A minibinder against a CMP/dCMP-type deaminase domain-containing protein

The surface that the binder covers on this CMP/dCMP-type deaminase domain-containing protein is formed by two helical stretches and the loops beside them. Glutamates make it acidic, and aliphatic side chains lie among the polar ones. The binder, 89 residues long, meets it with a set of β-strands. Every structure and every effect on binding described here is computed rather than measured.

Target sequence: MSEHSRYISRTVELANRAMESGNHPFGALLVHNGKVLLEAENTIISENDATRHAELNLVSHASHQLAPDILRECTLYTSTEPCAMCAGAIYWAGIRKVVYGGSAEVLSQIAGPGIGISGQEVFSTCHQSVELIGPVAEELCSEVHLRYWPHPS

Starting binder sequence: GSERYTLDYDGENVLSVKVLVIRASDGKIYGFVTVTLDGSMSKDDKRDLAKDVADFVEDELGIDFNYIYVMVPNAPDPRDRARFRIEMQ

Structure prediction before any mutation:
Amino acid sequence: MSEHSRYISRTVELANRAMESGNHPFGALLVHNGKVLLEAENTIISENDATRHAELNLVSHASHQLAPDILRECTLYTSTEPCAMCAGAIYWAGIRKVVYGGSAEVLSQIAGPGIGISGQEVFSTCHQSVELIGPVAEELCSEVHLRYWPHPS
Amino acid sequence: GSERYTLDYDGENVLSVKVLVIRASDGKIYGFVTVTLDGSMSKDDKRDLAKDVADFVEDELGIDFNYIYVMVPNAPDPRDRARFRIEMQ
Repeated sequence: MSEHSRYISRTVELANRAMESGNHPFGALLVHNGKVLLEAENTIISENDATRHAELNLVSHASHQLAPDILRECTLYTSTEPCAMCAGAIYWAGIRKVVYGGSAEVLSQIAGPGIGISGQEVFSTCHQSVELIGPVAEELCSEVHLRYWPHPS
Repeated sequence: GSERYTLDYDGENVLSVKVLVIRASDGKIYGFVTVTLDGSMSKDDKRDLAKDVADFVEDELGIDFNYIYVMVPNAPDPRDRARFRIEMQ
């Protein structure tokens, strides 16, 4: 199992924990020099806050704790391709490498439409480049979403 | 496990059929299909197309899918789209 696949598998575990806690099934983590520095889950329902995506929670905590030079060296791993809101938050945090498990397109087929503009579109217009890698081990993320979301008619 | 395909479907206004196959840990097999059109069509026509494409995908790949999700965006505005879940026999 590749290094990316190991970290993505962990983000899927965090996604499952979020779901078991009554939140949406999304998880993320931050890696620096081969070490997991921070982990986060979706907390939209438990915090009653529509912005509490796993990636936003992660980068908010990371920005409070870590120096900008460290953040620039980090890789963000997330169970599902980040949305436009989270792409903006990741960029402002100074993170320039992102790896995702499942695609936003597959999520939209399972759960329905998102915001419209993609996180990839946001990253592609940024003044500094952001490396976006994925999908990685996408079946793991897809299975979580298939269990959580109501089926389309 | 996951596998991706692009298939040639001979249909009016259909430009491509892209398929993601997910073999889930519970033994079920899912297809996630995006049908690219060169125009728009009604939701009823998209439903009929989705059923025909699902059968085509199953036959072409030789895979016994449990479910096939089909998304049919319009052109030029893909935000006007329909999605369907087809239970396979």

On the target, one helix presents E105, V106, Q109 and I110, the other presents E138, E139, S142, E143 and L146, and the terminal loop adds H151 and P152. Each step alters the parent sequence, meaning the best design so far, and is compared with it.

1. The replacement of S by A at position 2, in the binder's first strand, is predicted to improve binding. The serine lies against target E138 and forms a hydrogen bond with it, whereas alanine has no hydroxyl and hardly reaches the glutamate. These contacts do not explain the gain, but they caution against assuming that every hydrogen bond is an asset. The A2 variant becomes the parent sequence.

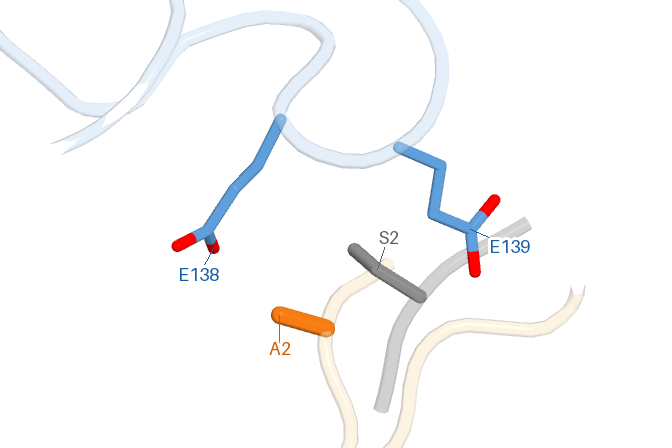
S to A at position 2, with the old side chain in gray, the new one in orange, and target E138 and E139 in blue. Here and below, any dashes link polar atoms that lie close in one sampled model; a bond that most other predictions lack is treated as absent in the text.

2. With L to P at position 20, in the second strand, the design scores far below the parent sequence. The leucine rests against target E138, while the proline variant cannot be placed reliably on the target at all. Proline lacks an amide hydrogen and restricts the backbone, so the likely cause is a distorted strand, a larger injury than one missing contact. L20 stays.

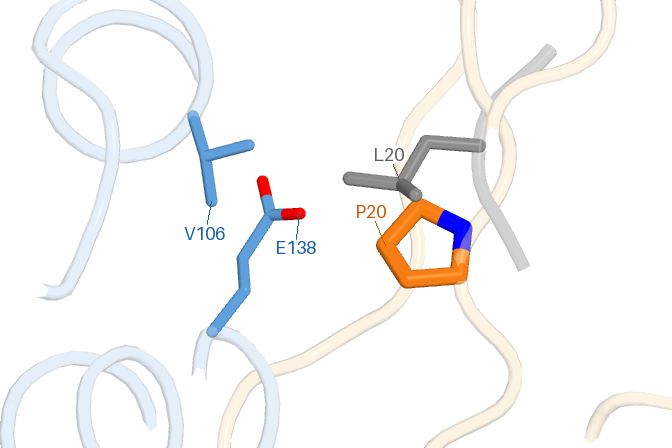
L to P at position 20, with the variant laid onto the parent's pose beside target V106 and E138.

3. For F to L at position 32, in the third strand, the predicted effect is negative. The aromatic ring spans target V106, Q109, I110 and L146, touching both helices, but leucine reaches only I110. Other contacts rearrange: binder T34, for example, moves its hydrogen bond from target E105 to Q109, and binder I22 picks up target L146. The smaller side chain probably leaves this largely nonpolar patch underfilled, and F32 is retained.

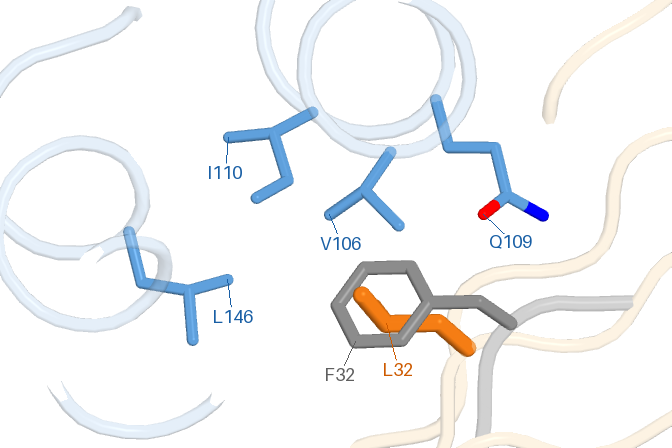
F to L at position 32, with target V106, Q109, I110 and L146.

4. This step combines A to M at position 2, L to I at position 20, M to R at position 71 and R to M at position 85, and is predicted to destabilize the complex severely. The binder shifts on the target. Its M2 now lies against target V106 and E138, while residue 20 leaves E138 for Q109. Residue 71 gives up its packing against target S108 and only grazes Q109, and residue 85 keeps target P152 but loses H151. The unchanged binder residues I22, A24 and F32 also lose contacts, which suggests a poorer fit across the sheet. No single replacement can be blamed, and none is kept.

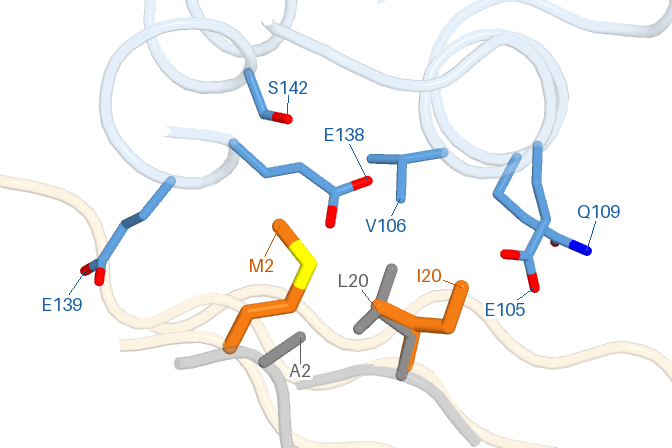
A to M at position 2 and L to I at position 20, with the old binder laid onto the new pose beside target E105, V106, Q109, E138, E139 and S142.

5. V to D at position 33, in the third strand, has a strongly negative predicted effect. The valine uses its backbone to form a hydrogen bond with target Q109, and with aspartate no dependable arrangement of the complex emerges. Although aspartate has the same backbone groups, it is charged and favors strands much less than β-branched valine does. It may therefore unsettle the structure that presents those groups. The parent sequence keeps V33.

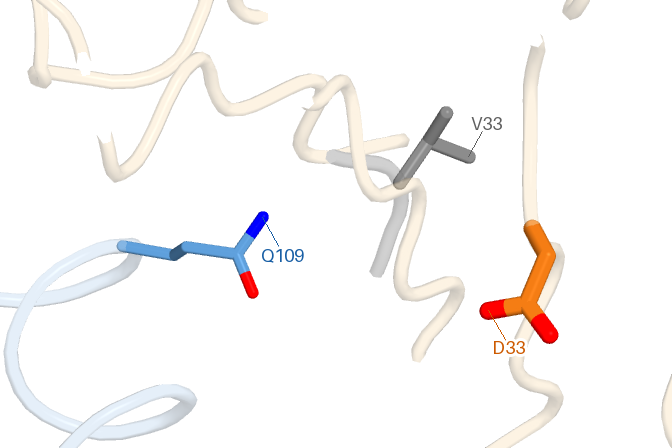
V to D at position 33, with the variant superimposed on the parent's pose near target Q109.

6. A variant with A to S at position 2, E to R at position 3, A to M at position 24 and P to K at position 73 scores above the parent sequence. In the second strand, A24 touches only target E143, whereas the longer methionine also reaches L146, a contact that binder F32 gives up. Binder S2 regains its hydrogen bond to target E138, and binder T34 gains one to Q109. Positions 3 and 73 have no lasting contact with the target before or after.

The added nonpolar reach may help, as may a more positive charge facing an acidic surface or the removal of a proline from the fourth strand. These contributions cannot be separated, and the return of serine, which scores below alanine in step 1, need not be a benefit. All four replacements are carried forward.

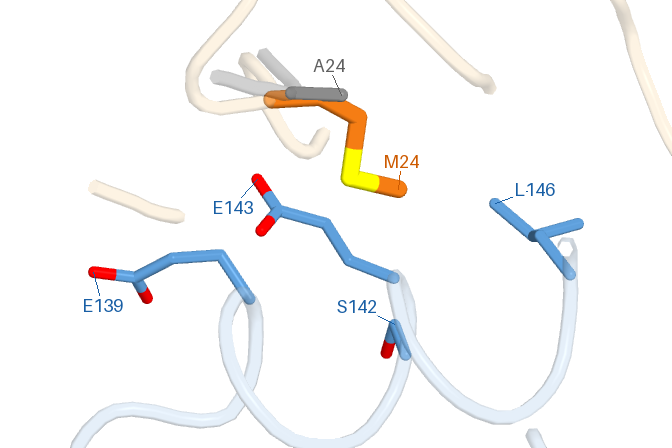
A to M at position 24, with target E139, S142, E143 and L146.

7. I to M at position 22, in the second strand, is predicted to stabilize the complex. Isoleucine contacts target E138 and E139. Methionine keeps both and extends to S142 and to V106 on the other helix, while the backbone of binder G1 and S2 gains hydrogen bonds to target E139. An unbranched, flexible side chain seems to follow the space between the helices better than a shorter, branched one. M22 enters the parent sequence.

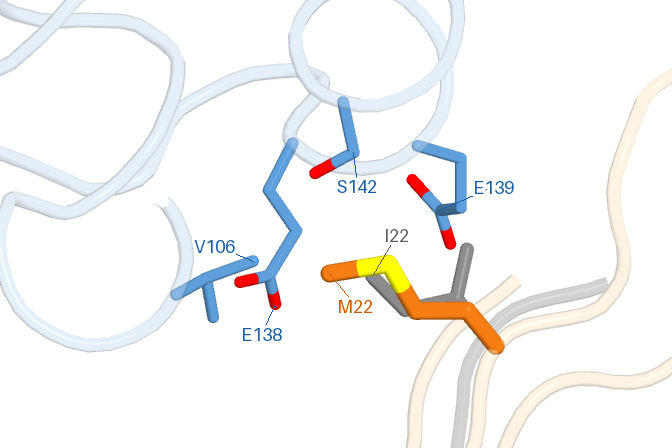
I to M at position 22, with target V106, E138, E139 and S142.

8. R to P at position 4, in the first strand, leaves predicted binding about the same. The arginine forms a salt bridge with target E138, while proline makes no persistent contact, and binder S2 also loses some of its contact with E138 and E139. The salt bridge may be worth little on balance, as is common when water competes for the charges. Proline may also be easier to accommodate near the start of the chain than at position 20. With no gain, R4 remains.

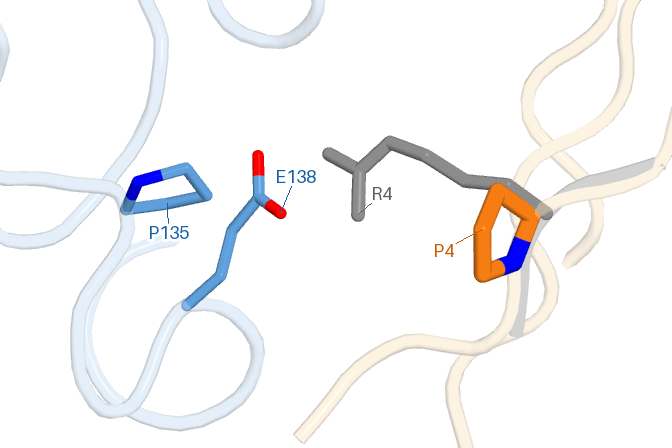
R to P at position 4, with target P135 and E138.

9. The replacement of M by H at position 22 is predicted to impair binding. Histidine still lies against target E138 and E139 and forms a hydrogen bond with S142, but it loses the methionine's contact with V106. Binder S2 loses its packing against target E138 and its backbone bond to E139, although binder F32 recovers L146. Together with step 7, this suggests that nonpolar reach toward V106 is worth more here than an added polar interaction. M22 is kept.

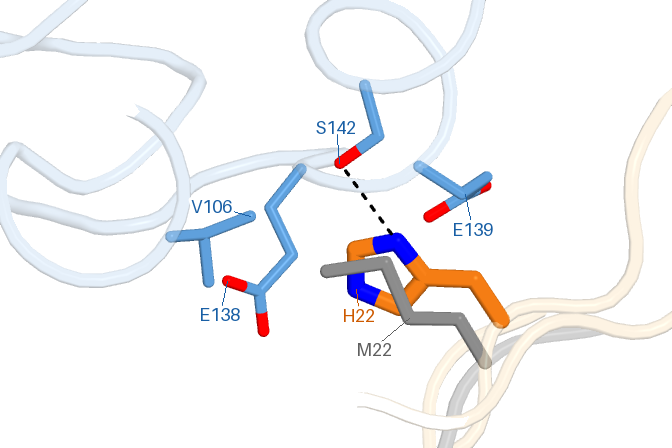
M to H at position 22, with target V106, E138, E139 and S142.

10. When S to Y at position 2, S to T at position 25, M to N at position 71 and R to N at position 83 are made together, the design scores below the parent sequence. Binder Y2 and T25 preserve hydrogen bonds to target E138 and E143 respectively, and N71 still touches Q109. In the fifth strand, R83 bonds to the backbone of target Q109 and I110 and lies along Q109, G112 and P152. The shorter asparagine bonds instead to the backbone of S108 and packs only against P152. Also lost are the binder's backbone bonds to target E139, its R4 salt bridge and the contact of its M22 with target S142. The cost may be spread over several sites, and the set is dropped.

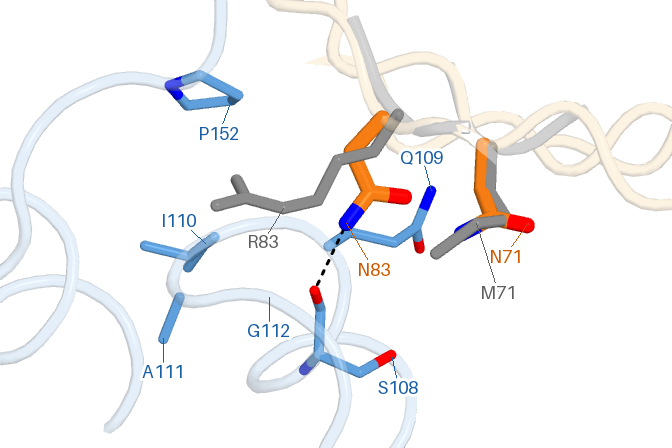
R to N at position 83 and M to N at position 71, with target S108 through G112 and P152.

11. For R to L at position 83 alone, the predicted effect is negative. Leucine keeps the packing against target Q109 and P152, but it misses G112 and its side chain cannot bond to the backbone of Q109 and I110. Binder Y69 also loses touch with Q109. A plausible reading is that a purely nonpolar group suits this stretch of polar target backbone poorly. R83 stays.

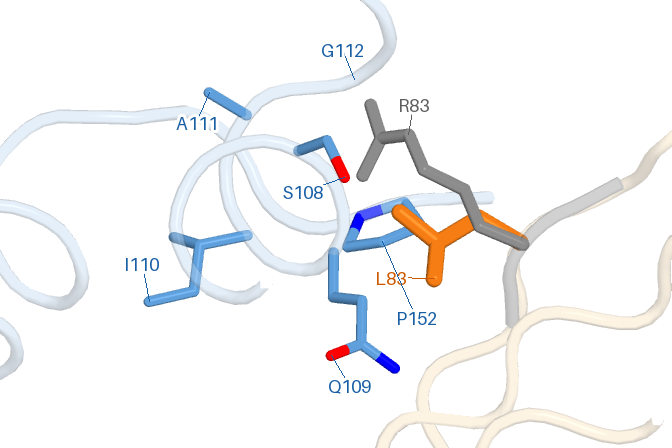
R to L at position 83, with target S108 through G112 and P152.

12. G to H at position 1, the binder's amino terminus, scores about level with the parent sequence. Both residues form a hydrogen bond with target E139 through their backbone, and the imidazole adds no contact, which probably accounts for the indifference. G1 is retained.

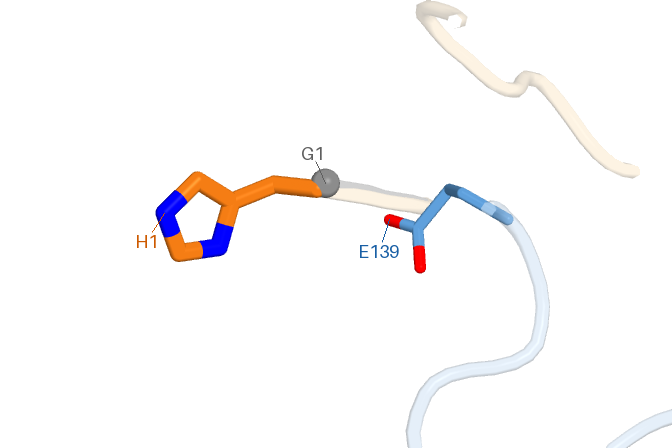
G to H at position 1, with target E139.

13. Taken together, T to S at position 6, V to I at position 72, I to F at position 86 and E to K at position 87 have a roughly neutral predicted effect. None of these strand positions engages the target consistently in either form. Binder R85 gains a hydrogen bond to target H151 without evident benefit, and the parent sequence is unchanged.

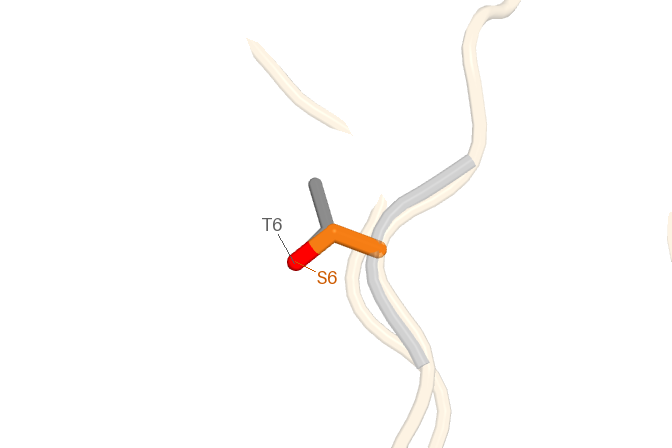
T to S at position 6, with no target residue near enough to be drawn.

14. G to S at position 39 makes no appreciable difference to predicted binding. Neither residue has a regular partner on the target, and the binder loop that holds this position apparently accepts a small side chain. The replacement is not carried forward.

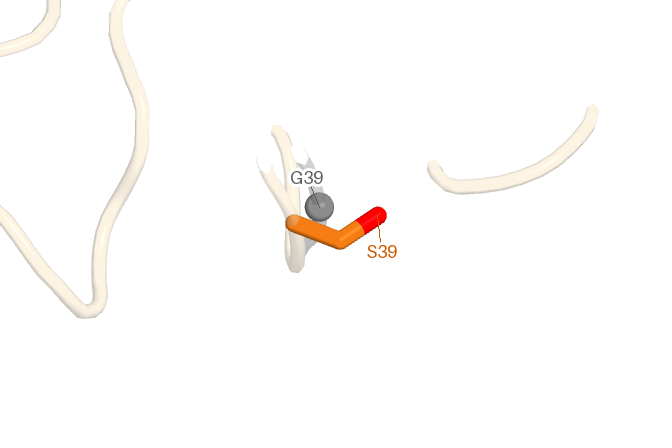
G to S at position 39, with no target residue close enough to appear.

15. With R to E at position 83, the complex is predicted to be about as stable as before. Glutamate loses the arginine's hydrogen bonds to the target backbone and touches only P152. However, binder R81 now bonds to target S108 and rests against P113, and binder M71 reaches target E105. These contacts may offset the loss, a compensation not seen with leucine in step 11. A positive charge at position 83 thus appears dispensable, though the parent sequence keeps R83.

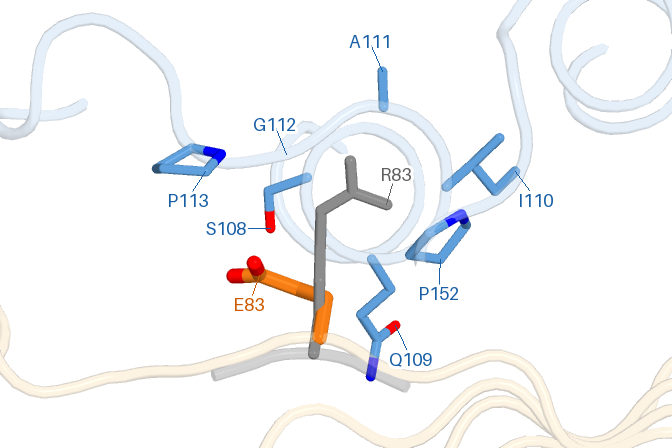
R to E at position 83, with target S108 through P113 and P152.

16. The combination of L to H at position 20, S to Y at position 25, R to V at position 83 and R to S at position 85 is predicted to impair binding. Binder H20 trades packing against target E138 for a hydrogen bond. Y25 gives up the serine's hydrogen bonds to target E143 and lies against L140. V83, like leucine, touches target Q109 and P152 without bonding to the backbone. Binder M24 loses target L146, and binder Y69 loses Q109.

There are gains at the target's terminal loop, where binder S85 bonds to H151 and the backbone of P152, binder Y69 bonds to H151, and binder F84 meets S153. They apparently fail to repay the losses along the helices, although no replacement is tested alone. None is adopted.

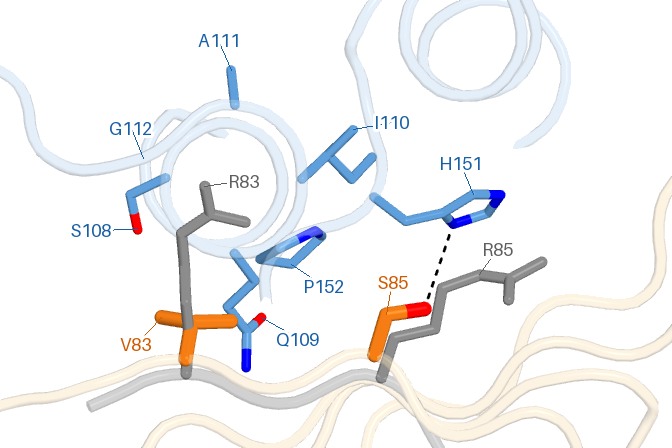
R to V at position 83 and R to S at position 85, with target S108 through G112, H151 and P152.

The best design overall is the parent sequence established in step 7, which scores far above the starting binder and has a confidently predicted interface. It differs from the start by E to R at position 3, I to M at position 22, A to M at position 24 and P to K at position 73.

Final binder sequence: GSRRYTLDYDGENVLSVKVLVMRMSDGKIYGFVTVTLDGSMSKDDKRDLAKDVADFVEDELGIDFNYIYVMVKNAPDPRDRARFRIEMQ

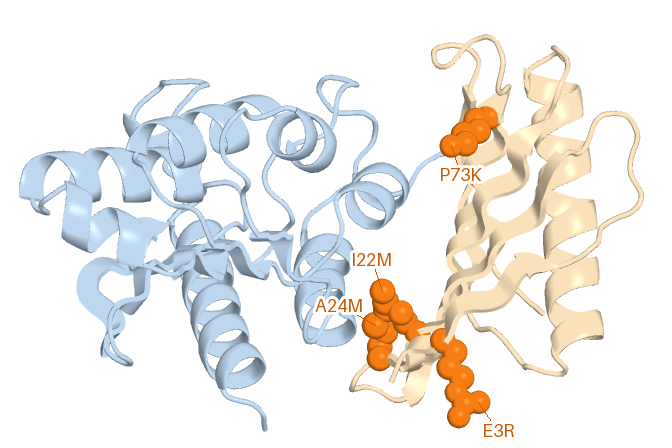
The whole final complex, with the target in pale blue, the binder in pale orange and the side chains that differ from the start as orange spheres.

Against this target, the predictions favor an intact sheet bearing nonpolar side chains large enough to cover the helices. The clearest cases are a flexible methionine at binder position 22, reaching from target V106 to S142, and an aromatic ring at position 32, over V106, Q109 and I110. Binder M24 against target L146 and a small hydroxyl residue at position 25 beside E143 fit the same interface, though the evidence for them comes only from combined replacements. At position 83, a long polar side chain, arginine or glutamate, is preferred to leucine.

The predictions disfavor proline at binder position 20 and aspartate at position 33 most strongly, and also a smaller side chain at position 32 or a polar ring at position 22. They are largely indifferent to the replacements tried at positions 1, 4 and 39, and an added hydrogen bond is by itself no assurance of better predicted binding.